# Mutations in a nanobody designed against a HigA antidote protein

The starting design was a 118-residue nanobody set against a largely helical patch of a bacterial addiction module antidote protein of the HigA family. All structures here are predictions, and each change in binding was computed from a modelled interface rather than measured.

Target sequence: MVEQLHPIHPGEILLEEFLKPLKISQYRLAKDITVPARRINEIVHGTRAVTPDTALRLSKYFGLSERYWLNIQTHYDLDVEKARLKDRLDQEVRVYLFPNSGQQPQMVREAKADFVDKTRVGTFAEPTKNES

Starting nanobody: QVQLQESGGGLVQAGGSLRLSCAASAANFRFYSMGWYRQAPGKERAAAAAASFGGSTTAADSVKGRFTISRDNAKNTVYLQMNSLKPEDTAVYYCAARLVGMEDYDYWGQGTQVTVSS

Backbone model:
Amino acid sequence: MVEQLHPIHPGEILLEEFLKPLKISQYRLAKDITVPARRINEIVHGTRAVTPDTALRLSKYFGLSERYWLNIQTHYDLDVEKARLKDRLDQEVRVYLFPNSGQQPQMVREAKADFVDKTRVGTFAEPTKNES
Amino acid sequence: QVQLQESGGGLVQAGGSLRLSCAASAANFRFYSMGWYRQAPGKERAAAAAASFGGSTTAADSVKGRFTISRDNAKNTVYLQMNSLKPEDTAVYYCAARLVGMEDYDYWGQGTQVTVSS
């Protein structure tokens, strides 16, 4: 079993880190980004996913990277799916074994290197807001 | 905003153990991935271990099996248990925090010195 605590839905972040501290109502947010109020309510309650359209509107509204909300949604979706899959991923999926590790396709090597660099080499960002 | 305070550093003999703590001032600590980073004299800062907001942990290959990161969301604290210390582990150790969704760690502490004597 993957050791996952409680998956964090984007709506929880929206409510607790944005709306509450900024004293913005769900109604005000929905009006300001031109979406139905029910969409915001369902997202905040964790019953609706953040789609790319909603993610772009939220990111623009709060002045964030356009990927911010999709990153959170992706983490949530993976956490939920890993919990649902349990041990099945290891049991049902074979790992591709390259005939010679030194002859892996360039794109595969670059994709693996980028992932490792991002997850292992911590670059401390100065206390500044990241913008895309 | 998040403020981070490290503690538990010091001088220890090779083969010994040390436990670092990092207290975080955050309203929703569980939303943050936490990391321990270190910088040895004359070297670039590098990740040592991380505990994601979801509870997954990772460690650098150089410390895997010797360092264990853990977090206590009730106490807003992350720990680094360092065992079998070697002189090459000598560095300033920094606690860092990243809100879920961010690409980089944006909050970090002042650092605590760990010195491992031979």
């Amino acid at each position: 079993m993957v050791e996952q605590l409680h998956p964090i839905h984007p709506g929880e972040i929206l409510l607790e880190e944005f709306l509450k501290p900024l004293k913005i109502s769900q109604y005000r947010l929905a009006k300001d980004i031109t979406v139905p109020a029910r969409r915001i309510n369902e997202i905040v309650h964790g019953t609706r996913a953040v789609t790319p359209d909603t993610a772009l509107r939220l990111s623009k509204y709060f002045g964030l990277s356009e990927r911010y909300w999709l990153n959170i949604q992706t983490h949530y979706d993976l956490d939920v799916e890993k919990a649902r899959l349990k041990d099945r991923l290891d049991q049902e999926v074979r790992v591709y074994l390259f005939p010679n590790s030194g002859q892996q396709p360039q794109m595969v090597r670059e994709a693996k290197a980028d992932f490792v660099d991002k997850t292992r080499v911590g670059t401390f960002a100065e206390p500044t807001k990241n913008e895309s | 905003q998040v403020q981070l305070q490290e503690s538990g550093g010091g001088l220890v003999q090779a083969g010994g153990s040390l436990r670092l703590s990092c207290a975080a001032s955050a309203a929703n600590f569980r939303f943050y991935s936490m990391g321990w980073y270190r910088q040895a004299p004359g070297k670039e800062r590098a990740a040592a271990a991380a505990a994601s907001f979801g509870g997954s942990t990772t460690a650098a290959d150089s410390v895997k099996g010797r360092f264990t990161i853990s977090r206590d969301n009730a106490k807003n604290t992350v720990y680094l248990q360092m065992n079998s210390l070697k002189p090459e582990d000598t560095a300033v150790y920094y606690c860092a925090a990243r809100l879920v969704g961010m690409e980089d760690y944006d909050y970090w502490g002042q650092g605590t010195q760990v010195t491992v004597s031979s």

Numbering runs sequentially along each chain, not by an antibody scheme. In CDR1, F31 lay across target I8, E12, I13, E16 and E17, flanked by a hydrogen bond from N28 to target E17 and a salt bridge from R30 to target E12. In CDR2, F53 rested against target I8 and H75. CDR3 residues L99, V100 and M102 met target E17, I13 and Y68, respectively, while framework D61 and W108 reached target R120 and F124. Each new design was built on the best so far, the working design, and compared with it.

## F31K/F53L/M102F

This design was predicted to bind worse and was dropped. It could not be placed reliably on the target. All three nanobody positions had made contacts, and a charged lysine plausibly suited target I8 and I13 less well than the F31 ring, though no mutation was tested alone.

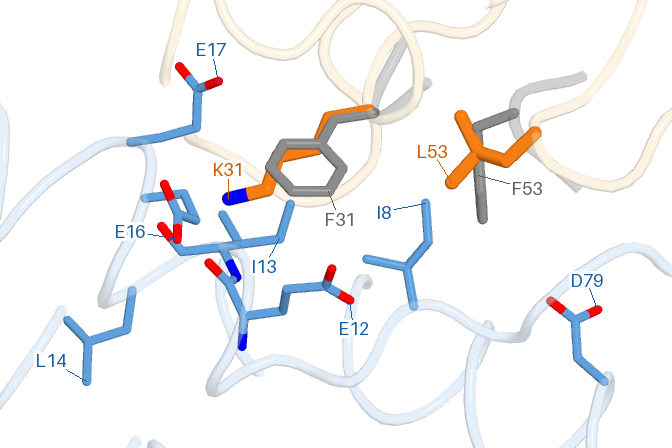
F31K and F53L overlaid on the earlier pose near target I8, I13 and E17, with old side chains gray, new ones orange and target residues blue. Each close-up shows one of several predicted models, with close polar atoms joined by dashes; the discussion ignores those that don't recur across predictions.

## A96T/D106Y

These mutations were predicted to be deleterious, so the starting design stayed. Neither CDR3 residue had touched the target consistently, and the new pose was uncertain, leaving the contacts unable to explain the result.

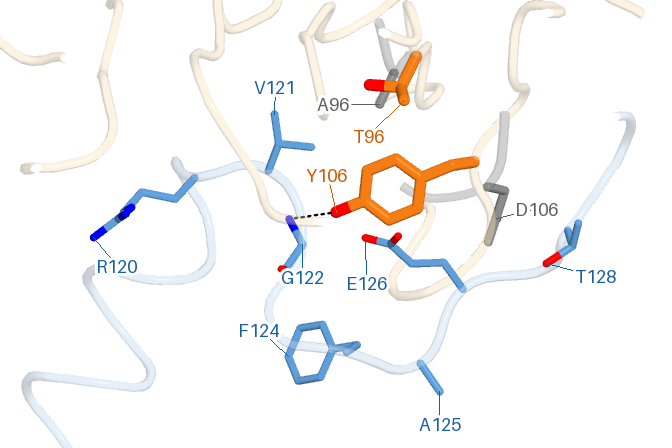
A96T/D106Y with target R120, F124 and E126.

## G54N/S56D

Predicted affinity increased with this CDR2 pair, which became the working design. The nanobody adopted a different pose. G54 had grazed target Q4 and L5, whereas N54 brushed target D79; position 56 had no lasting contact before or after. The gain may have come from the repositioning, since such slight contacts hardly account for it.

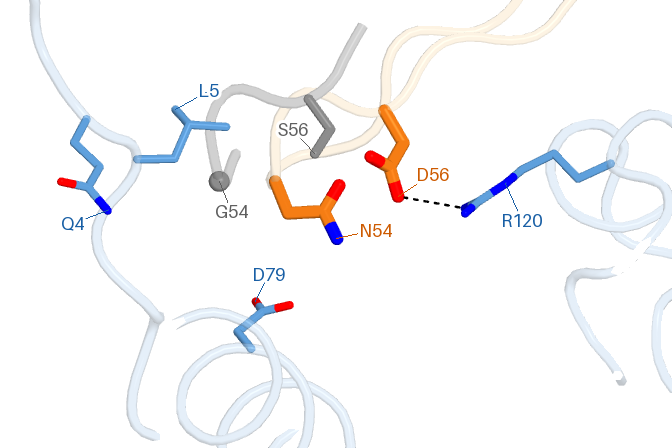
G54N/S56D with target Q4, L5, D79 and R120.

## Y32L/R98E

This design was predicted to bind much worse and was discarded. No dependable pose emerged. Nanobody Y32 had leaned on target E17 and formed a hydrogen bond that a leucine side chain cannot make. R98 had no regular partner, but reversing its charge near an acidic patch may also have hurt.

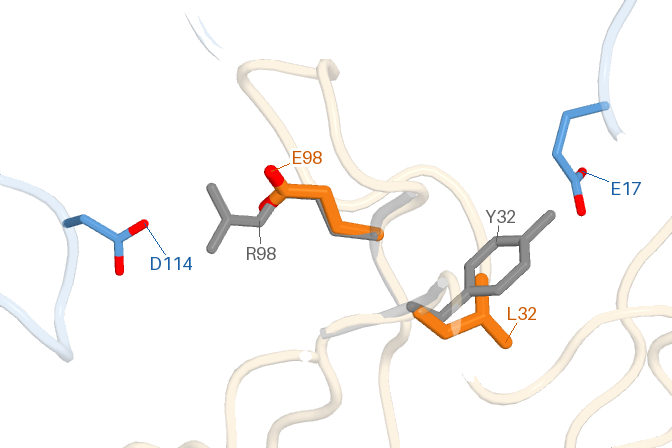
Y32L/R98E overlaid on the earlier pose, with target E17 and D114.

## F53T/D56S/V100L

Together these mutations were predicted to be beneficial, and all were carried forward. In CDR3, V100 had touched target I13 and I72; the longer L100 reached target I8, I72 and H75 and kept the backbone hydrogen bond to target Y68. The smaller T53 held target I8 but released H75, perhaps making room for the leucine. Position 56, serine again, remained unengaged. As the pose shifted, N54 settled against target D79 with a hydrogen bond, and the G101 backbone bonded to target N71.

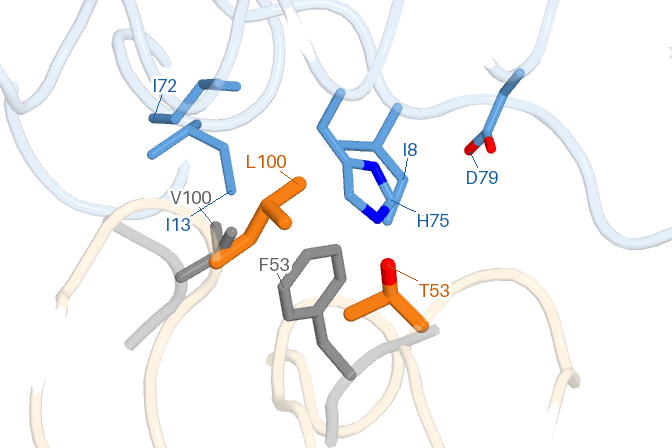
F53T and V100L with target I8, I13, I72 and H75.

## F31P/Y105W

Predicted affinity decreased sharply, and the pair was rejected. The model found no convincing placement. Proline removed the ring that had covered target I8, I13 and the neighboring glutamates, and may have distorted CDR1. Nanobody Y105 had made no stable contact.

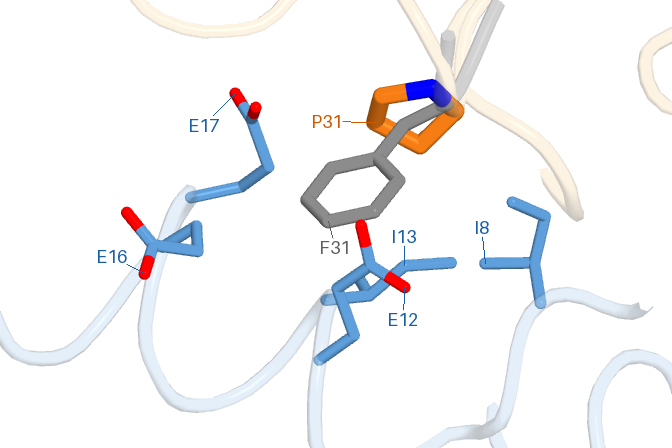
F31P with target I8, E12, I13, E16 and E17.

## G55N/E103W

These mutations were predicted to be strongly deleterious and were not kept. G55 had only skimmed target L5, and E103 target R67 and N71. With the new pose unresolved, those faint contacts offered little explanation.

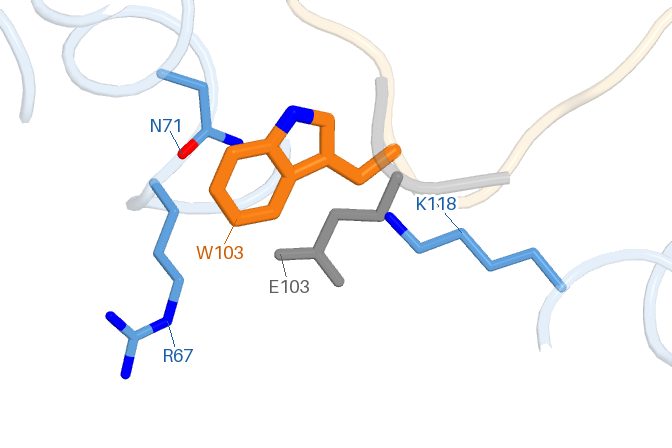
E103W overlaid on the earlier pose, with target R67, N71 and K118.

## G55L/E103V/D104N

This design was predicted to bind worse, leaving the working design unchanged. In a shifted pose, L55 lay against target P7 and D79, while V103 lost the glutamate's light contact with target R67 and N71. Position 104 stayed unengaged. Setting a hydrophobic side chain against the target's aspartate may have been a poor trade.

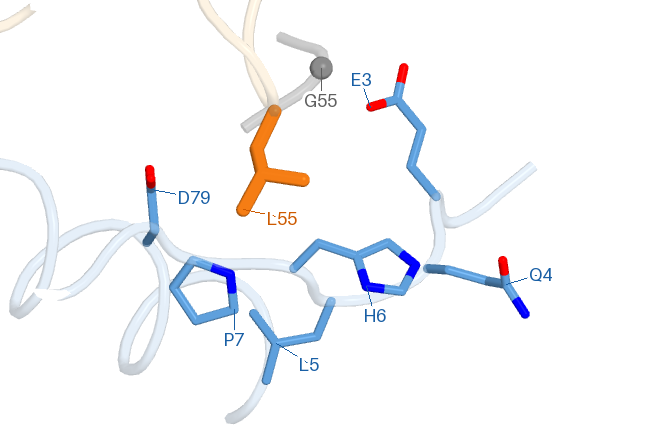
G55L with target L5, P7 and D79.

## N28K/G101S

Predicted affinity decreased greatly, and both mutations were abandoned. The pose became uncertain. Both positions had supplied hydrogen bonds, N28 to target E17 and the G101 backbone to target N71. Lysine might seem a natural partner for glutamate, but its length may not have suited the site, or serine may have disturbed CDR3.

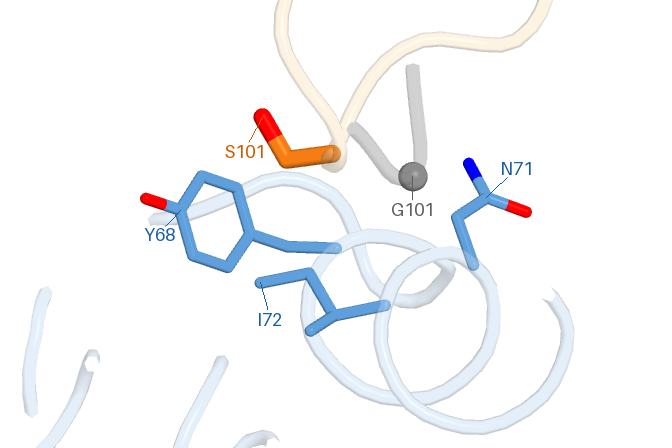
G101S with target Y68, N71 and I72.

## R30N/N54F

This pair was predicted to be highly deleterious and was set aside. N30 gave up the salt bridge to target E12 and merely brushed target H6 and I8. F54 spread across target L5, H6, P7 and D79 but could not hydrogen-bond to the aspartate. The pose moved, and G101 lost its bond to target N71. Added nonpolar contact apparently could not replace these polar links.

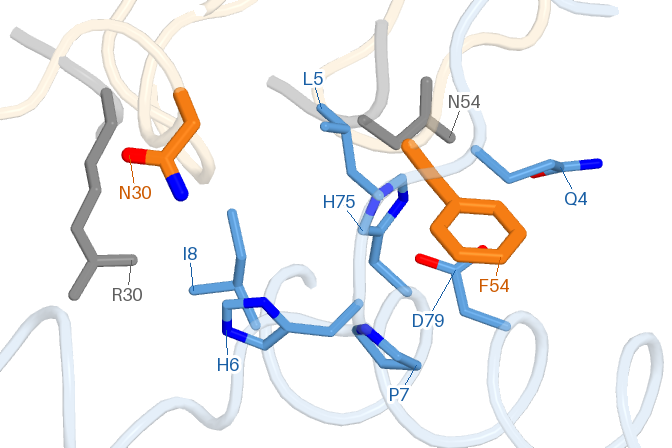
R30N/N54F with target L5, H6, P7, I8 and D79.

## L100V/D104G

The design was predicted to bind far worse and was not adopted. In a shifted pose, V100 touched target I13 and H75, losing the leucine's contacts with target I8 and I72 and the backbone bond to target Y68. G104 grazed target R120. This supported leucine at 100, although the glycine could also have loosened CDR3.

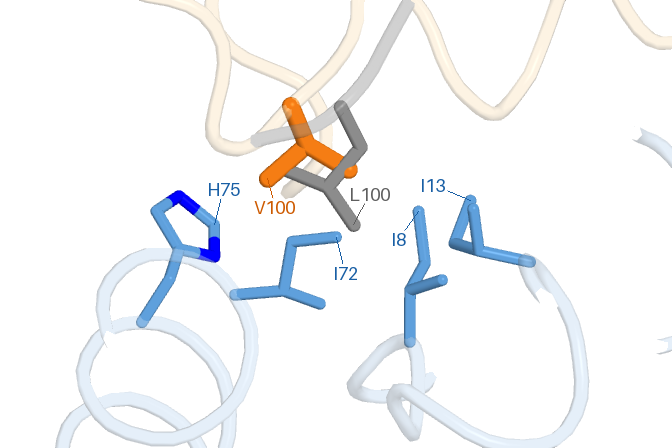
L100V with target I8, I13, I72 and H75.

## N28Y/F31I/R98E

Predicted affinity decreased steeply, so the working design stood. No trustworthy pose was obtained. The mutations replaced the N28 amide bonded to target E17, exchanged the broad F31 ring for a compact branched group, and again reversed the charge at nanobody position 98. Any of these could have contributed.

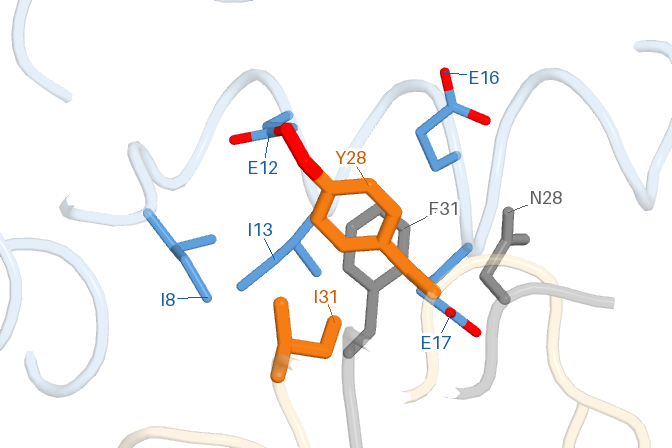
N28Y and F31I with target I8, I13, E16 and E17.

## F31L/G55F

These mutations were predicted to be severely deleterious and were discarded. L31 retained target I8, E12 and I13 but fell short of E16 and E17, suggesting that hydrophobicity alone did not replace the ring. F55 pressed against target H75 and D79, and in the shifted pose N54 lost target D79 and T53 lost target I8. New contacts from R30 to target I8 and the H6 backbone, and from Y32 to target E17, did not compensate.

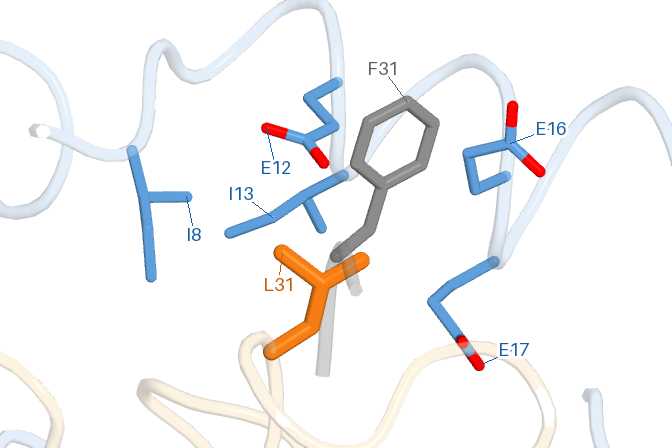
F31L with target I8, E12, I13, E16 and E17.

## R30F/A59Y

This design was predicted to bind much worse and went no further. Its placement was unreliable. Phenylalanine could not preserve the R30 salt bridge to target E12, a likely cost, while tyrosine added bulk where A59 had just reached target F115.

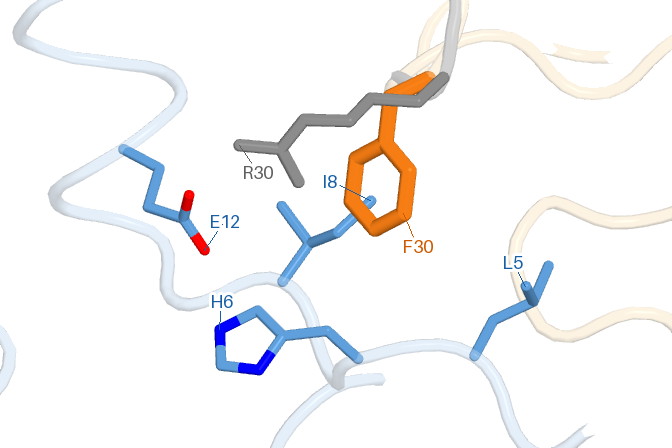
R30F overlaid on the earlier pose, with target H6, I8 and E12.

## S52D/T58S

Predicted affinity increased, and this pair joined the working design. S52 had lacked a consistent partner, but D52 lay against target H75 and hydrogen-bonded to it, a natural pairing of carboxylate and imidazole. With a shift in pose, N54 also met that histidine. The smaller S58 rested on target F115, which threonine had only skimmed, so either mutation may have helped.

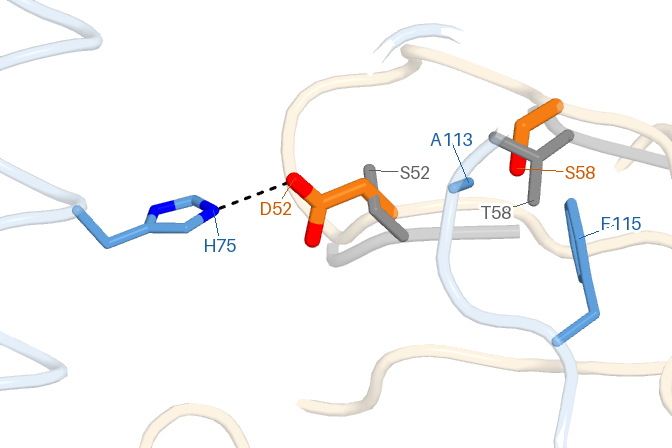
S52D/T58S with target H75, A113 and F115.

## D52N/G101D

These mutations were predicted to be strongly deleterious and were rejected. N52 lost hold of target H75, while D101 lay against that histidine and lacked the backbone bond to target N71. The pose shifted and N54 left target H75 and D79, although L99 gained target I13 and M102 gained target N71. Either the lost charge at 52 or the new side chain at 101 could have displaced CDR2.

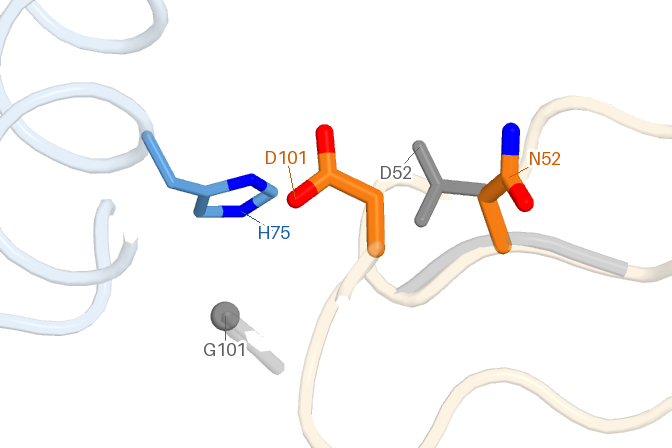
D52N/G101D with target H75, the old nanobody overlaid on the new pose.

## G101Y/D104P

This design was predicted to bind worse and was not retained. Y101 covered target Y68, N71, I72 and H75, but without the backbone bond to N71. As the pose moved, M102 gained target L64 while L100 lost target I8 and I72, suggesting that the tyrosine crowded its neighbor. P104 lost the aspartate's faint contact with target K118 and T119.

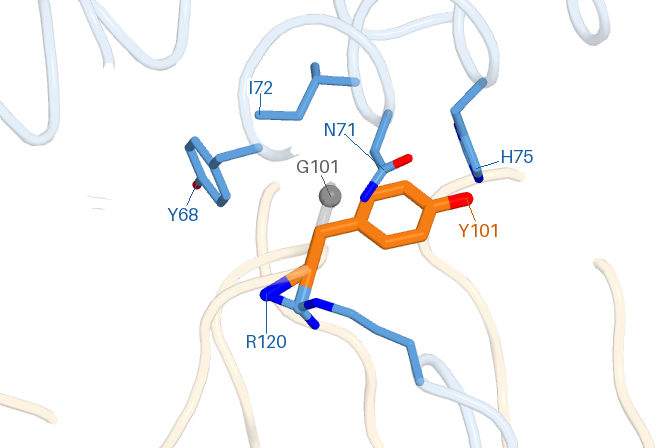
G101Y with target Y68, N71, I72 and H75.

## S52D/F53T/G54N/T58S/V100L

The best design overall carried these five mutations. It was predicted to bind far better than the starting nanobody, with a confidently modelled interface.

Final nanobody: QVQLQESGGGLVQAGGSLRLSCAASAANFRFYSMGWYRQAPGKERAAAAAADTNGSTSAADSVKGRFTISRDNAKNTVYLQMNSLKPEDTAVYYCAARLLGMEDYDYWGQGTQVTVSS

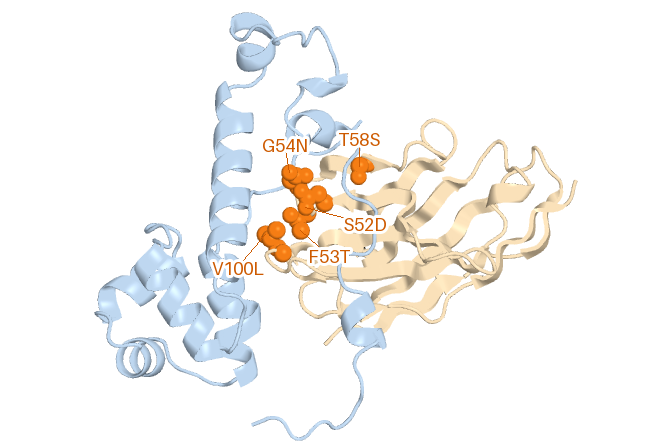
The whole final complex, with the target pale blue, the nanobody pale orange and side chains that differ from the start as orange spheres.

The predictions favored a hydrophobic center ringed by polar partners, though mutations always came in groups and individual preferences remain inferences. In CDR1, they favored phenylalanine at 31 across target I8, I13 and the adjacent glutamates, arginine at 30 for target E12, and hydrogen-bond donors N28 and Y32 for target E17. In CDR3, they favored leucine at 100 against target I8, I72 and H75, and glycine at 101, with these backbones bonding to target Y68 and N71. Nonpolar L99 and M102 flanked them.

In CDR2, the predictions favored small polar residues: aspartate at 52 for target H75, threonine at 53 beside target I8, asparagine at 54 for target D79, and serine at 58 against target F115. They disfavored every design that replaced F31, gave G55 or G101 a side chain, or removed the R30 salt bridge. Extra bulk that touched more of the target while displacing these contacts did not improve predicted binding.